The target is a serine/threonine protein kinase from Streptomyces, possibly a single domain of it: MGQPPHPYAQPQAAPGAPGAPDQGPEFLAVDRHNSVVIDINGVAFEDHGIAIDFTWPEIRSVHYKASGNGKSLMVAVIHLDGSFYECTVEAKPRERLHHWFAHLAQVLGYYRPMG

The starting nanobody, numbered sequentially along its chain, is the first template: EVQLVESGGGLVQPGGSLRLSCAASGFSFNDYPVIHWVRRAPGKGEELVARIRPRYGLTYYADSVKGRFTISADISKNTAYLQMNSLRVEDTAVYYCARSRRPRGGGTGILYPLHWGQGTLVTVSS

The two are predicted to dock like this:
Amino acid sequence: MGQPPHPYAQPQAAPGAPGAPDQGPEFLAVDRHNSVVIDINGVAFEDHGIAIDFTWPEIRSVHYKASGNGKSLMVAVIHLDGSFYECTVEAKPRERLHHWFAHLAQVLGYYRPMG
Amino acid sequence: EVQLVESGGGLVQPGGSLRLSCAASGFSFNDYPVIHWVRRAPGKGEELVARIRPRYGLTYYADSVKGRFTISADISKNTAYLQMNSLRVEDTAVYYCARSRRPRGGGTGILYPLHWGQGTLVTVSS
């Protein structure tokens, strides 16, 4: 199953010296009820207390966009089995959204380079 | 080896407070663990009470304890805490600290505890 074409992040600079055992760039977006974490282990969603984690080998693709009203980050994971998962996090203040987009693009570029 | 050691349980009257501690060894809170407090009343199954991702300070609470209990972590001490206020008789249970890891190469799913401590008894009674 193919992904819709999306601009993913530019590749990010390496997080540290070669041989660092378990560190990498991290992304965190949080609101009152929801969170998205992306780190060396994979992607973690929390949606009103329900936590689900995906490891990088299980992830077919990761997508993100702004919500229709422009106030929220929406992150989606498509699992290797074709299942679709999504988490939405409101940016407050709204200007935080573009910072999240830029940081998310860099972090995903590190873990999921385009191509 | 991973070890989790709970302390701070005891006997308390309804409305009282206790603070539980969970000292961890064999892994670092900077290594992306998820720490749970789980309780088991006599003759009952396990109930998730609270969860924290210490690296990020992200928390979750069961509805039965929300507003009364607070989970926290001190990364420098590699220790998690459960502050329990406004205790009720139904909070009586053995409280376990537990760690899960996010799976690597495994299936997608709701996180589950993998490593458990020995537990600390909390008794709430008049």
């Amino acid at each position: 199953m193919g992904q819709p074409p999306h601009p993913y992040a530019q590749p990010q600079a390496a997080p540290g010296a070669p041989g660092a055992p378990d560190q990498g760039p991290e992304f965190l977006a949080v609101d009152r009820h929801n969170s998205v974490v992306i780190d060396i282990n994979g992607v973690a969603f929390e949606d009103h207390g329900i936590a689900i984690d995906f490891t990088w080998p299980e992830i077919r693709s990761v997508h993100y966009k702004a919500s229709g009203n422009g106030k929220s980050l929406m992150v989606a994971v498509i699992h290797l089995d074709g299942s679709f998962y999504e988490c939405t996090v409101e940016a407050k203040p709204r200007e935080r959204l573009h910072h999240w987009f830029a940081h998310l693009a860099q972090v995903l570029g590190y873990y999921r380079p385009m191509g | 080896e991973v070890q989790l050691v709970e302390s701070g349980g005891g006997l308390v009257q309804p409305g009282g407070s206790l603070r539980l501690s969970c000292a961890a060894s064999g892994f670092s809170f900077n290594d992306y663990p998820v720490i749970h407090w789980v309780r088991r009343a006599p003759g009952k199954g396990e109930e998730l009470v609270a969860r924290i991702r210490p690296r990020y300070g992200l928390t979750y609470y069961a509805d039965s304890v929300k507003g009364r209990f607070t989970i926290s972590a001190d990364i420098s001490k590699n220790t998690a805490y459960l502050q329990m206020n406004s205790l009720r008789v139904e909070d009586t249970a053995v409280y376990y600290c537990a760690r899960s890891r996010r799976p690597r190469g495994g299936g997608t799913g709701i996180l589950y505890p993998l490593h458990w401590g020995q537990g600390t008894l909390v008794t709430v009674s008049s």

Nothing here was measured; every structure and every effect on binding is a computed prediction.

Problem: Binder R51 forms a salt bridge with target E46 and a hydrogen bond to the backbone of target G49, while binder G106 grazes target T55 and E58. Is the R51P/G106E candidate predicted to be a weaker or stronger partner for the target?

Solution: Far weaker, the prediction suggests, and no reliable bound pose emerges. Proline cannot replace arginine's bonds, and glutamate brings negative charge near target E58, so either substitution could be responsible.

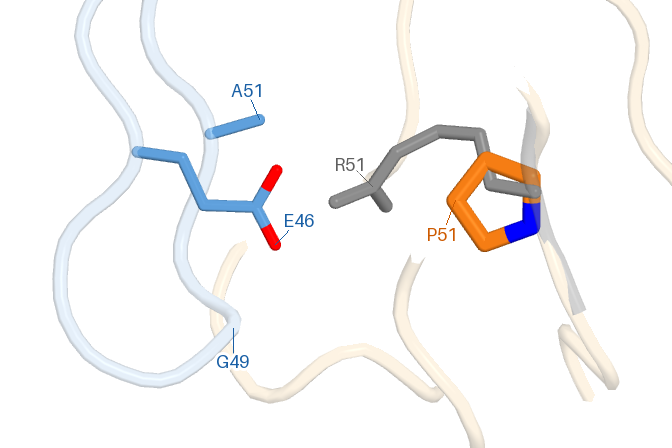
R51P is overlaid on the template's pose near target E46, G49 and A51, with the old side chain gray, the new one orange and target residues blue. These views use one predicted model apiece and draw its polar contacts as dashes; a bond that most other predictions lack is treated as absent in the text.

Problem: In the binder's CDR3 loop, L111 rests against target D53, and G106 lies at the edge of target T55 and E58. What would you expect G106R/L111E to do to the strength of binding, if anything?

Solution: Probably weaken it greatly, since the modelled candidate finds no convincing position. Glutamate beside target D53 may be repelled, though the bulky arginine could also disturb the loop.

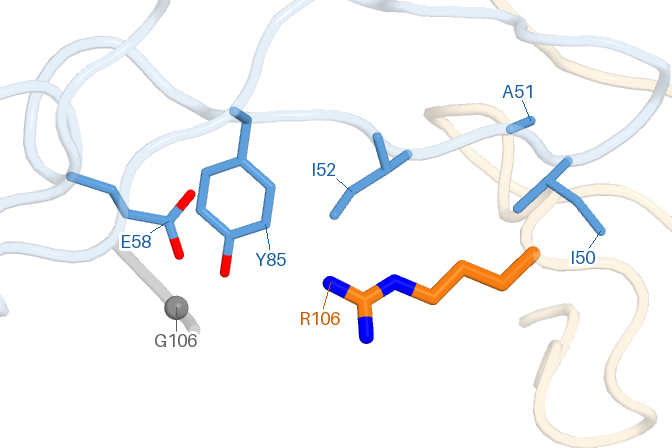
G106R is overlaid near target I50, A51, I52, E58 and Y85.

Problem: Binder Y32, in CDR1, hydrogen-bonds to target E26 and leans on target D39 and I40. In CDR2, R51 holds target E46 and G49, while Y56 covers target E26, L28 and V37 and hydrogen-bonds to target D39. Does Y32R/R51H/Y56L do anything to predicted binding at all?

Solution: Yes, it is predicted to weaken it sharply, leaving the pose uncertain. Losing both aromatic rings and the long arginine probably removes packing and polar bonds together, but their shares cannot be separated.

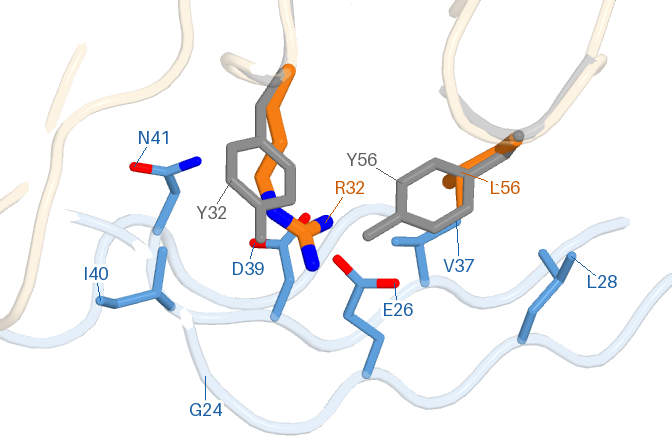
Y32R and Y56L are overlaid near target E26, L28, V37, D39 and I40.

Problem: Binder R53 forms a salt bridge with target D53. Binder T108 lies against target F54 and bonds through its backbone to target E58, which binder G106 skims. Following R53F/G106A/T108R, how does the candidate compare with the template in predicted binding?

Solution: It is predicted to bind much worse, with no dependable pose. Phenylalanine cannot pair with an acid, and the larger side chains at 106 and 108 may crowd CDR3.

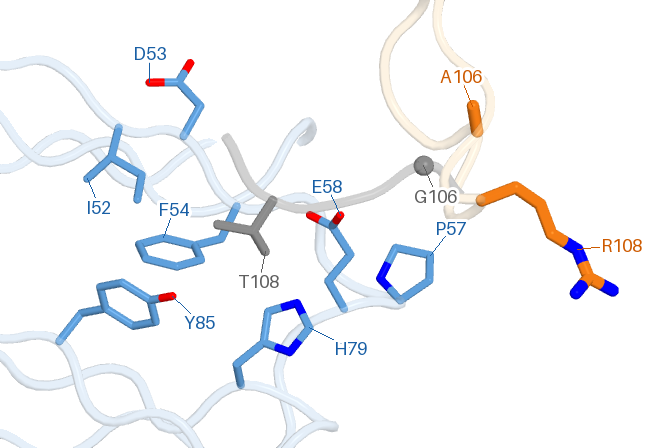
T108R and G106A are overlaid near target D53, F54, P57, E58 and H79.

Problem: Binder G106 only brushes target T55 and E58, and binder L111 sits against target D53. Is G106S/L111V predicted to make a weaker or stronger partner?

Solution: A far stronger one, by prediction, and this candidate becomes the template. S106 makes only glancing contact with target T55. V111 lies along target A51, I52 and D53 and forms a backbone-to-backbone hydrogen bond with that alanine. Valine favors an extended backbone, which plausibly helps it pair with the target strand, although serine may contribute too.

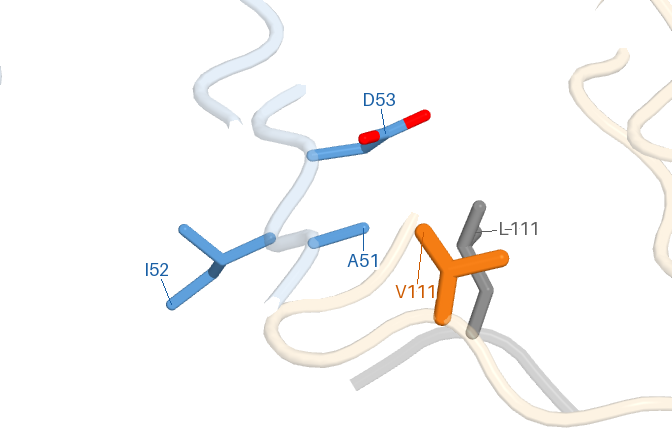
L111V is shown beside target A51, I52 and D53.

Problem: Binder P103, in CDR3, has only marginal contact with target N41. What would you expect P103G to do to binding?

Solution: Probably weaken it, according to the prediction. G103 grazes target D53, and binder V111 loses its packing against target A51. Proline restricts the backbone whereas glycine frees it, so the ring may be helping to hold the rest of the loop in place.

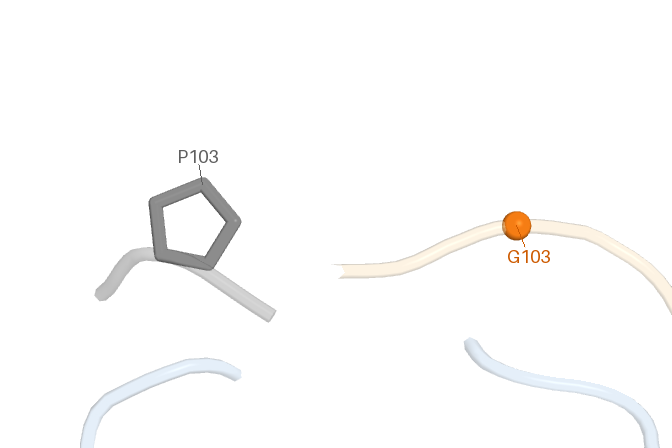
P103G is shown with no target residue close enough to draw.

Problem: Further along CDR3, G107 lightly touches target T55 and E58. Does G107Q do anything to predicted binding?

Solution: Yes, predicted binding weakens. Q107 makes only a faint contact with target D81. Glycine may allow a turn or a close approach that a longer side chain hinders.

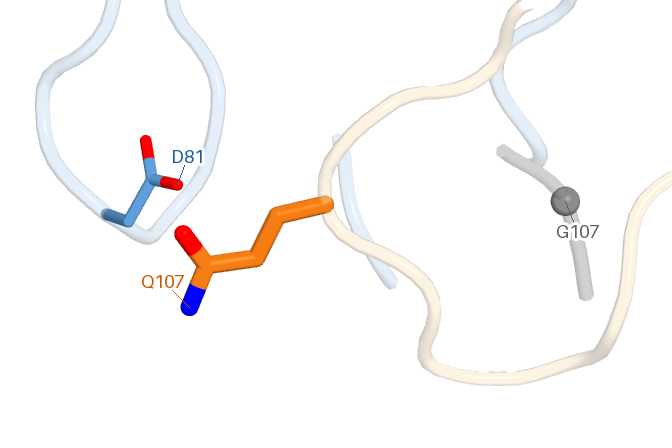
G107Q is shown with target D81.

Problem: Binder R55 hydrogen-bonds to target Q23 and pairs with target E26. In CDR3, P103 skims target N41, and R104 forms a salt bridge with target D22. Following R55L/P103D/R104H, how does predicted binding compare with the template's?

Solution: It is computed to be far worse, and the complex cannot be placed with confidence. Removing two positive charges and adding a negative one probably suits this acidic surface poorly, and losing the proline may loosen the loop as well.

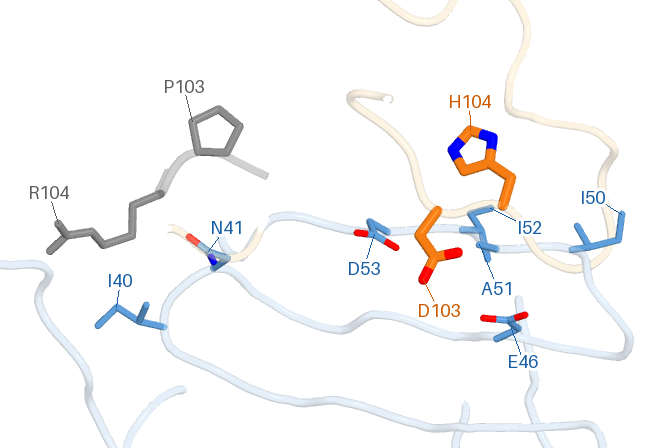
R104H and P103D are overlaid near target I40, N41, E46 and D53.

Problem: Binder T108 now just brushes target D53, F54 and E58, while binder V111 runs along target A51 to D53. Is the T108S/V111E candidate predicted to be a weaker or stronger partner?

Solution: Much weaker, as modelled. Neither new residue keeps a steady contact with the target. Glutamate is the likelier culprit, since it replaces a well-seated valine with a charge beside target D53, but this pair does not isolate it.

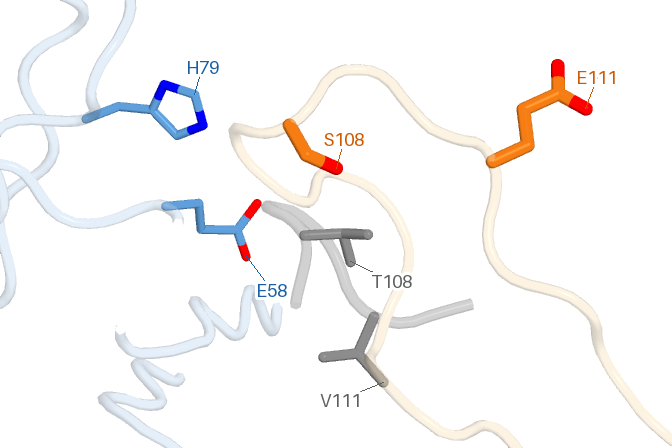
V111E and T108S are shown with target E58 and H79.

Problem: The ring of binder Y56 lies over target E26 and V37, and the residue hydrogen-bonds to target D39. What would you expect Y56G to do to the strength of binding, if anything?

Solution: The expected effect is a severe weakening, with no trustworthy pose. Because this substitution comes alone, it marks Y56 as important, probably for combining broad packing with a polar bond, though glycine may also slacken CDR2.

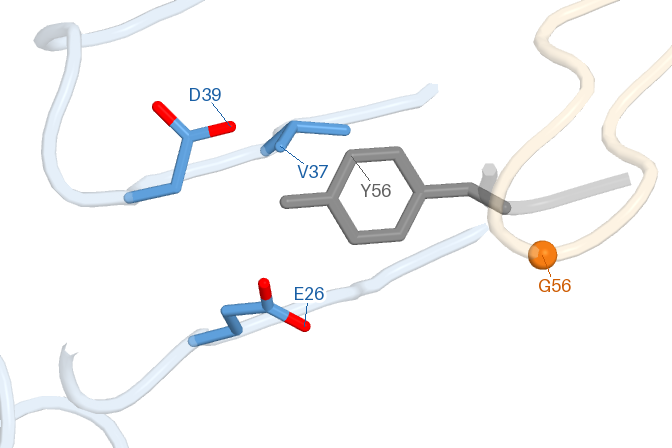
Y56G is overlaid near target E26, V37 and D39.

Problem: Binder Y32 hydrogen-bonds to target Q23 and E26 and rests on target D39, I40 and N41. Binder R104 pairs with target D22, and binder G105 grazes target T55 and P57. Does Y32N/R104H/G105H change predicted binding at all?

Solution: Yes, predicted binding falls steeply, and no clear pose remains. Asparagine probably covers less of the target loop than tyrosine does, while the histidines may cost a salt bridge and restrict CDR3.

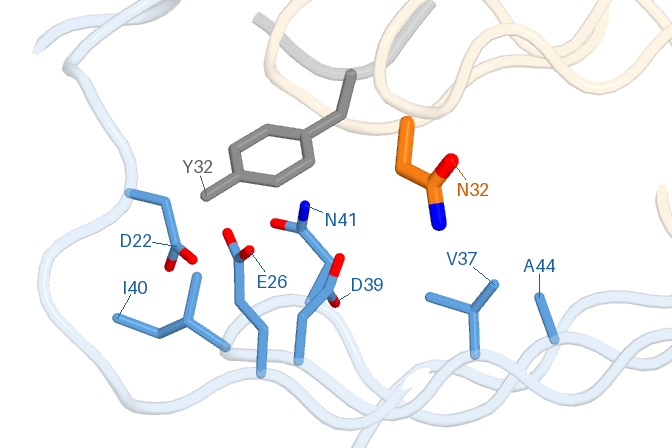
Y32N is shown with target D22, E26, D39, I40 and N41.

Problem: Binder D31, in CDR1, has no lasting contact with the target, and binder S106 scarcely reaches target T55. Following D31Y/S106H, how does the candidate compare with the template?

Solution: It is predicted to bind far worse and has no settled pose. The old contacts do not explain this; added bulk may alter the shape of either loop.

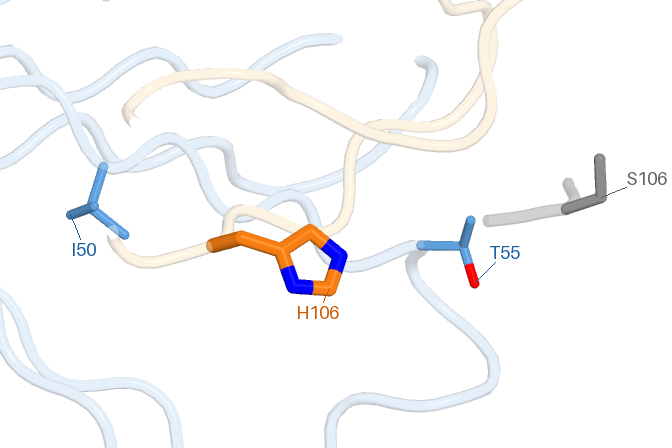
S106H is overlaid near target I50 and T55.

Problem: Binder R102, in CDR3, forms salt bridges with target D39 and D53 and also presses against the latter. Is the R102P candidate predicted to be a weaker or stronger partner?

Solution: Stronger, it appears from the prediction, and it becomes the template. P102 has no steady target contact, so its own interactions do not explain the gain. Proline may favor a useful loop shape, which would fit the closer engagement of binder T108 in this candidate.

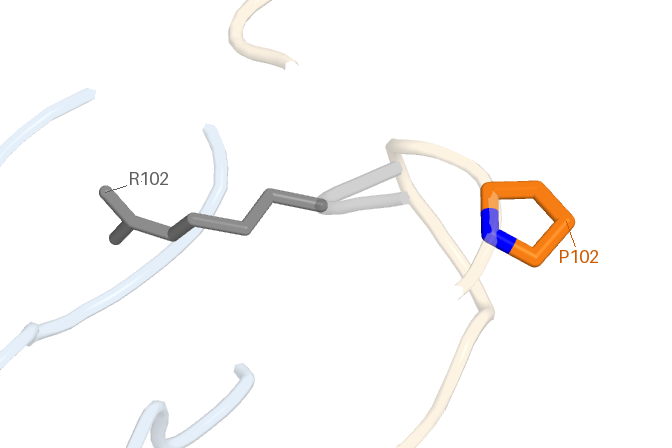
R102P is shown with no target residue near enough to draw.

Problem: Binder P102 and L114 make no consistent contact with the target. Binder T108 rests against target F54 and H79 and hydrogen-bonds to target E58 and the backbone of target T55. What would you expect P102R/T108S/L114D to do to binding?

Solution: Probably strengthen it, says the prediction, and all three substitutions pass into the template. R102 regains its salt bridges with target D39 and D53 and meets target N41. S108 gives up target H79 but keeps the other contacts and adds a hydrogen bond to the side chain of target T55. D114 makes no steady contact. Binder P103 now settles against target T55, and binder R104 against target N41. The loop may now accommodate both the arginine's bridges and a close fit at 108, but no single substitution can take the credit.

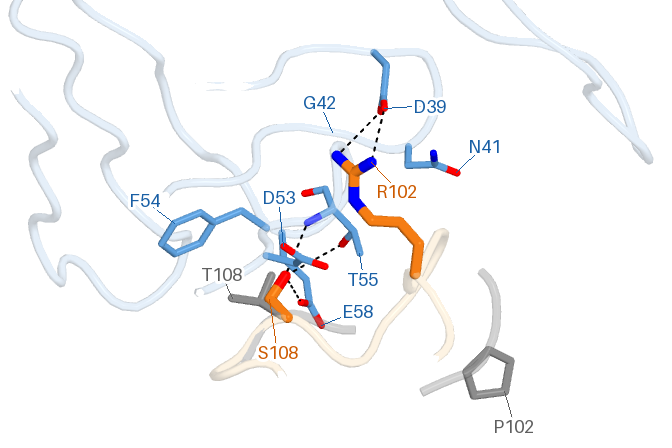
T108S and P102R are shown with target D39, N41, D53, F54, T55 and E58.

Problem: Binder Y32 bonds to the backbone of target D22 and covers target D39 to N41. Binder L58 nestles against target L28, V30 and S35, and binder V111 follows target A51 to D53. Does Y32Q/L58Q/V111N do anything to predicted binding?

Solution: Yes, it is computed to weaken it greatly, with no credible pose. Polar amides probably make poor replacements for aromatic and aliphatic packing, though the loss cannot be assigned to one site.

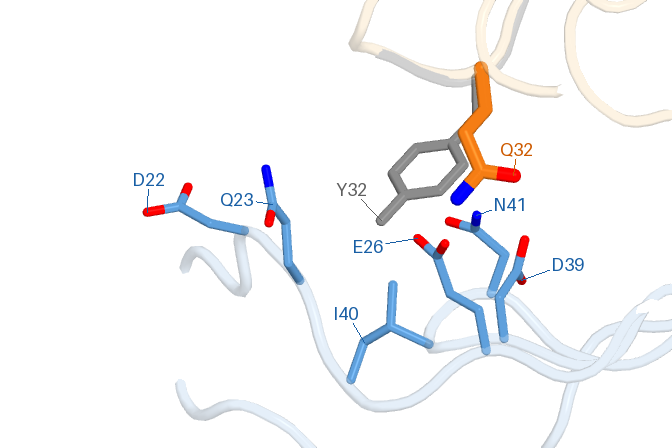
Y32Q is overlaid near target D22, Q23, E26, D39, I40 and N41.

Problem: Binder V111 shares a backbone hydrogen bond with target A51 and fits against target A51, I52 and D53. Following V111M, how does the candidate compare with the template in predicted binding?

Solution: It is predicted to bind far worse, so the template keeps valine. M111 retains the backbone bond and the contacts with target A51 and D53, but loses target I52. Hydrophobicity alone seems insufficient: a short side chain branched near the backbone probably suits this strand better than long, flexible methionine.

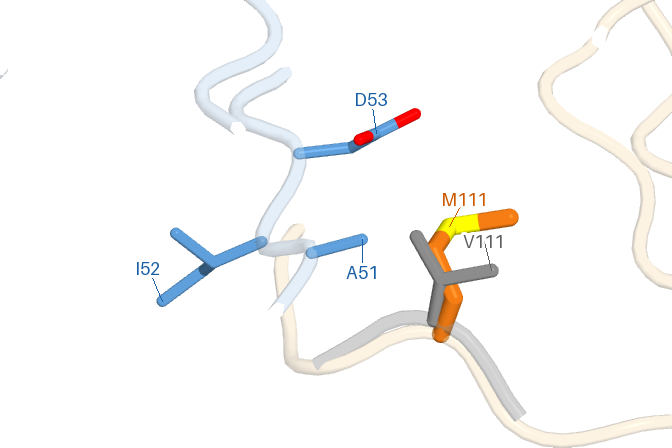
V111M is shown beside target A51, I52 and D53.

The best design overall carries G106S/T108S/L111V/L114D and is predicted, with a confident interface, to bind far better than the start: EVQLVESGGGLVQPGGSLRLSCAASGFSFNDYPVIHWVRRAPGKGEELVARIRPRYGLTYYADSVKGRFTISADISKNTAYLQMNSLRVEDTAVYYCARSRRPRGSGSGIVYPDHWGQGTLVTVSS

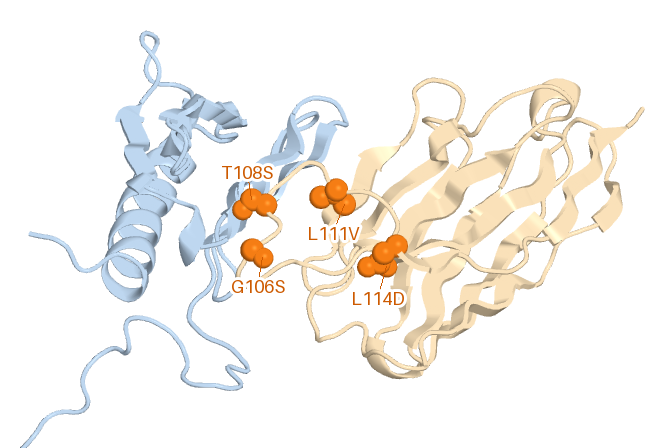
The final complex is shown with the target pale blue, the binder pale orange and the side chains that differ from the start as orange spheres.

The predictions favor a binder that meets this acidic surface with arginines: R51 for target E46, R53 for target D53 and R55 for target E26, although each is tested only alongside other substitutions. Binder R102 bridges target D39 and D53 in the best design, yet proline outperforms it in an earlier template. Packing comes from binder tyrosines at 32 and 56, with the clearest evidence for Y56, and from binder L58 against target L28 and V30.

In CDR3, the predictions favor a close fit along the target's strand. That means valine at 111 beside target A51 to D53, a small hydroxyl side chain at 108 beside target F54, T55 and E58, proline at 103, and small residues from 105 to 107, notably glycine at 107. They disfavor methionine at 111, and combinations that put a polar or acidic residue there, add bulk at 105 to 108, or strip away the tyrosines and the CDR2 arginines.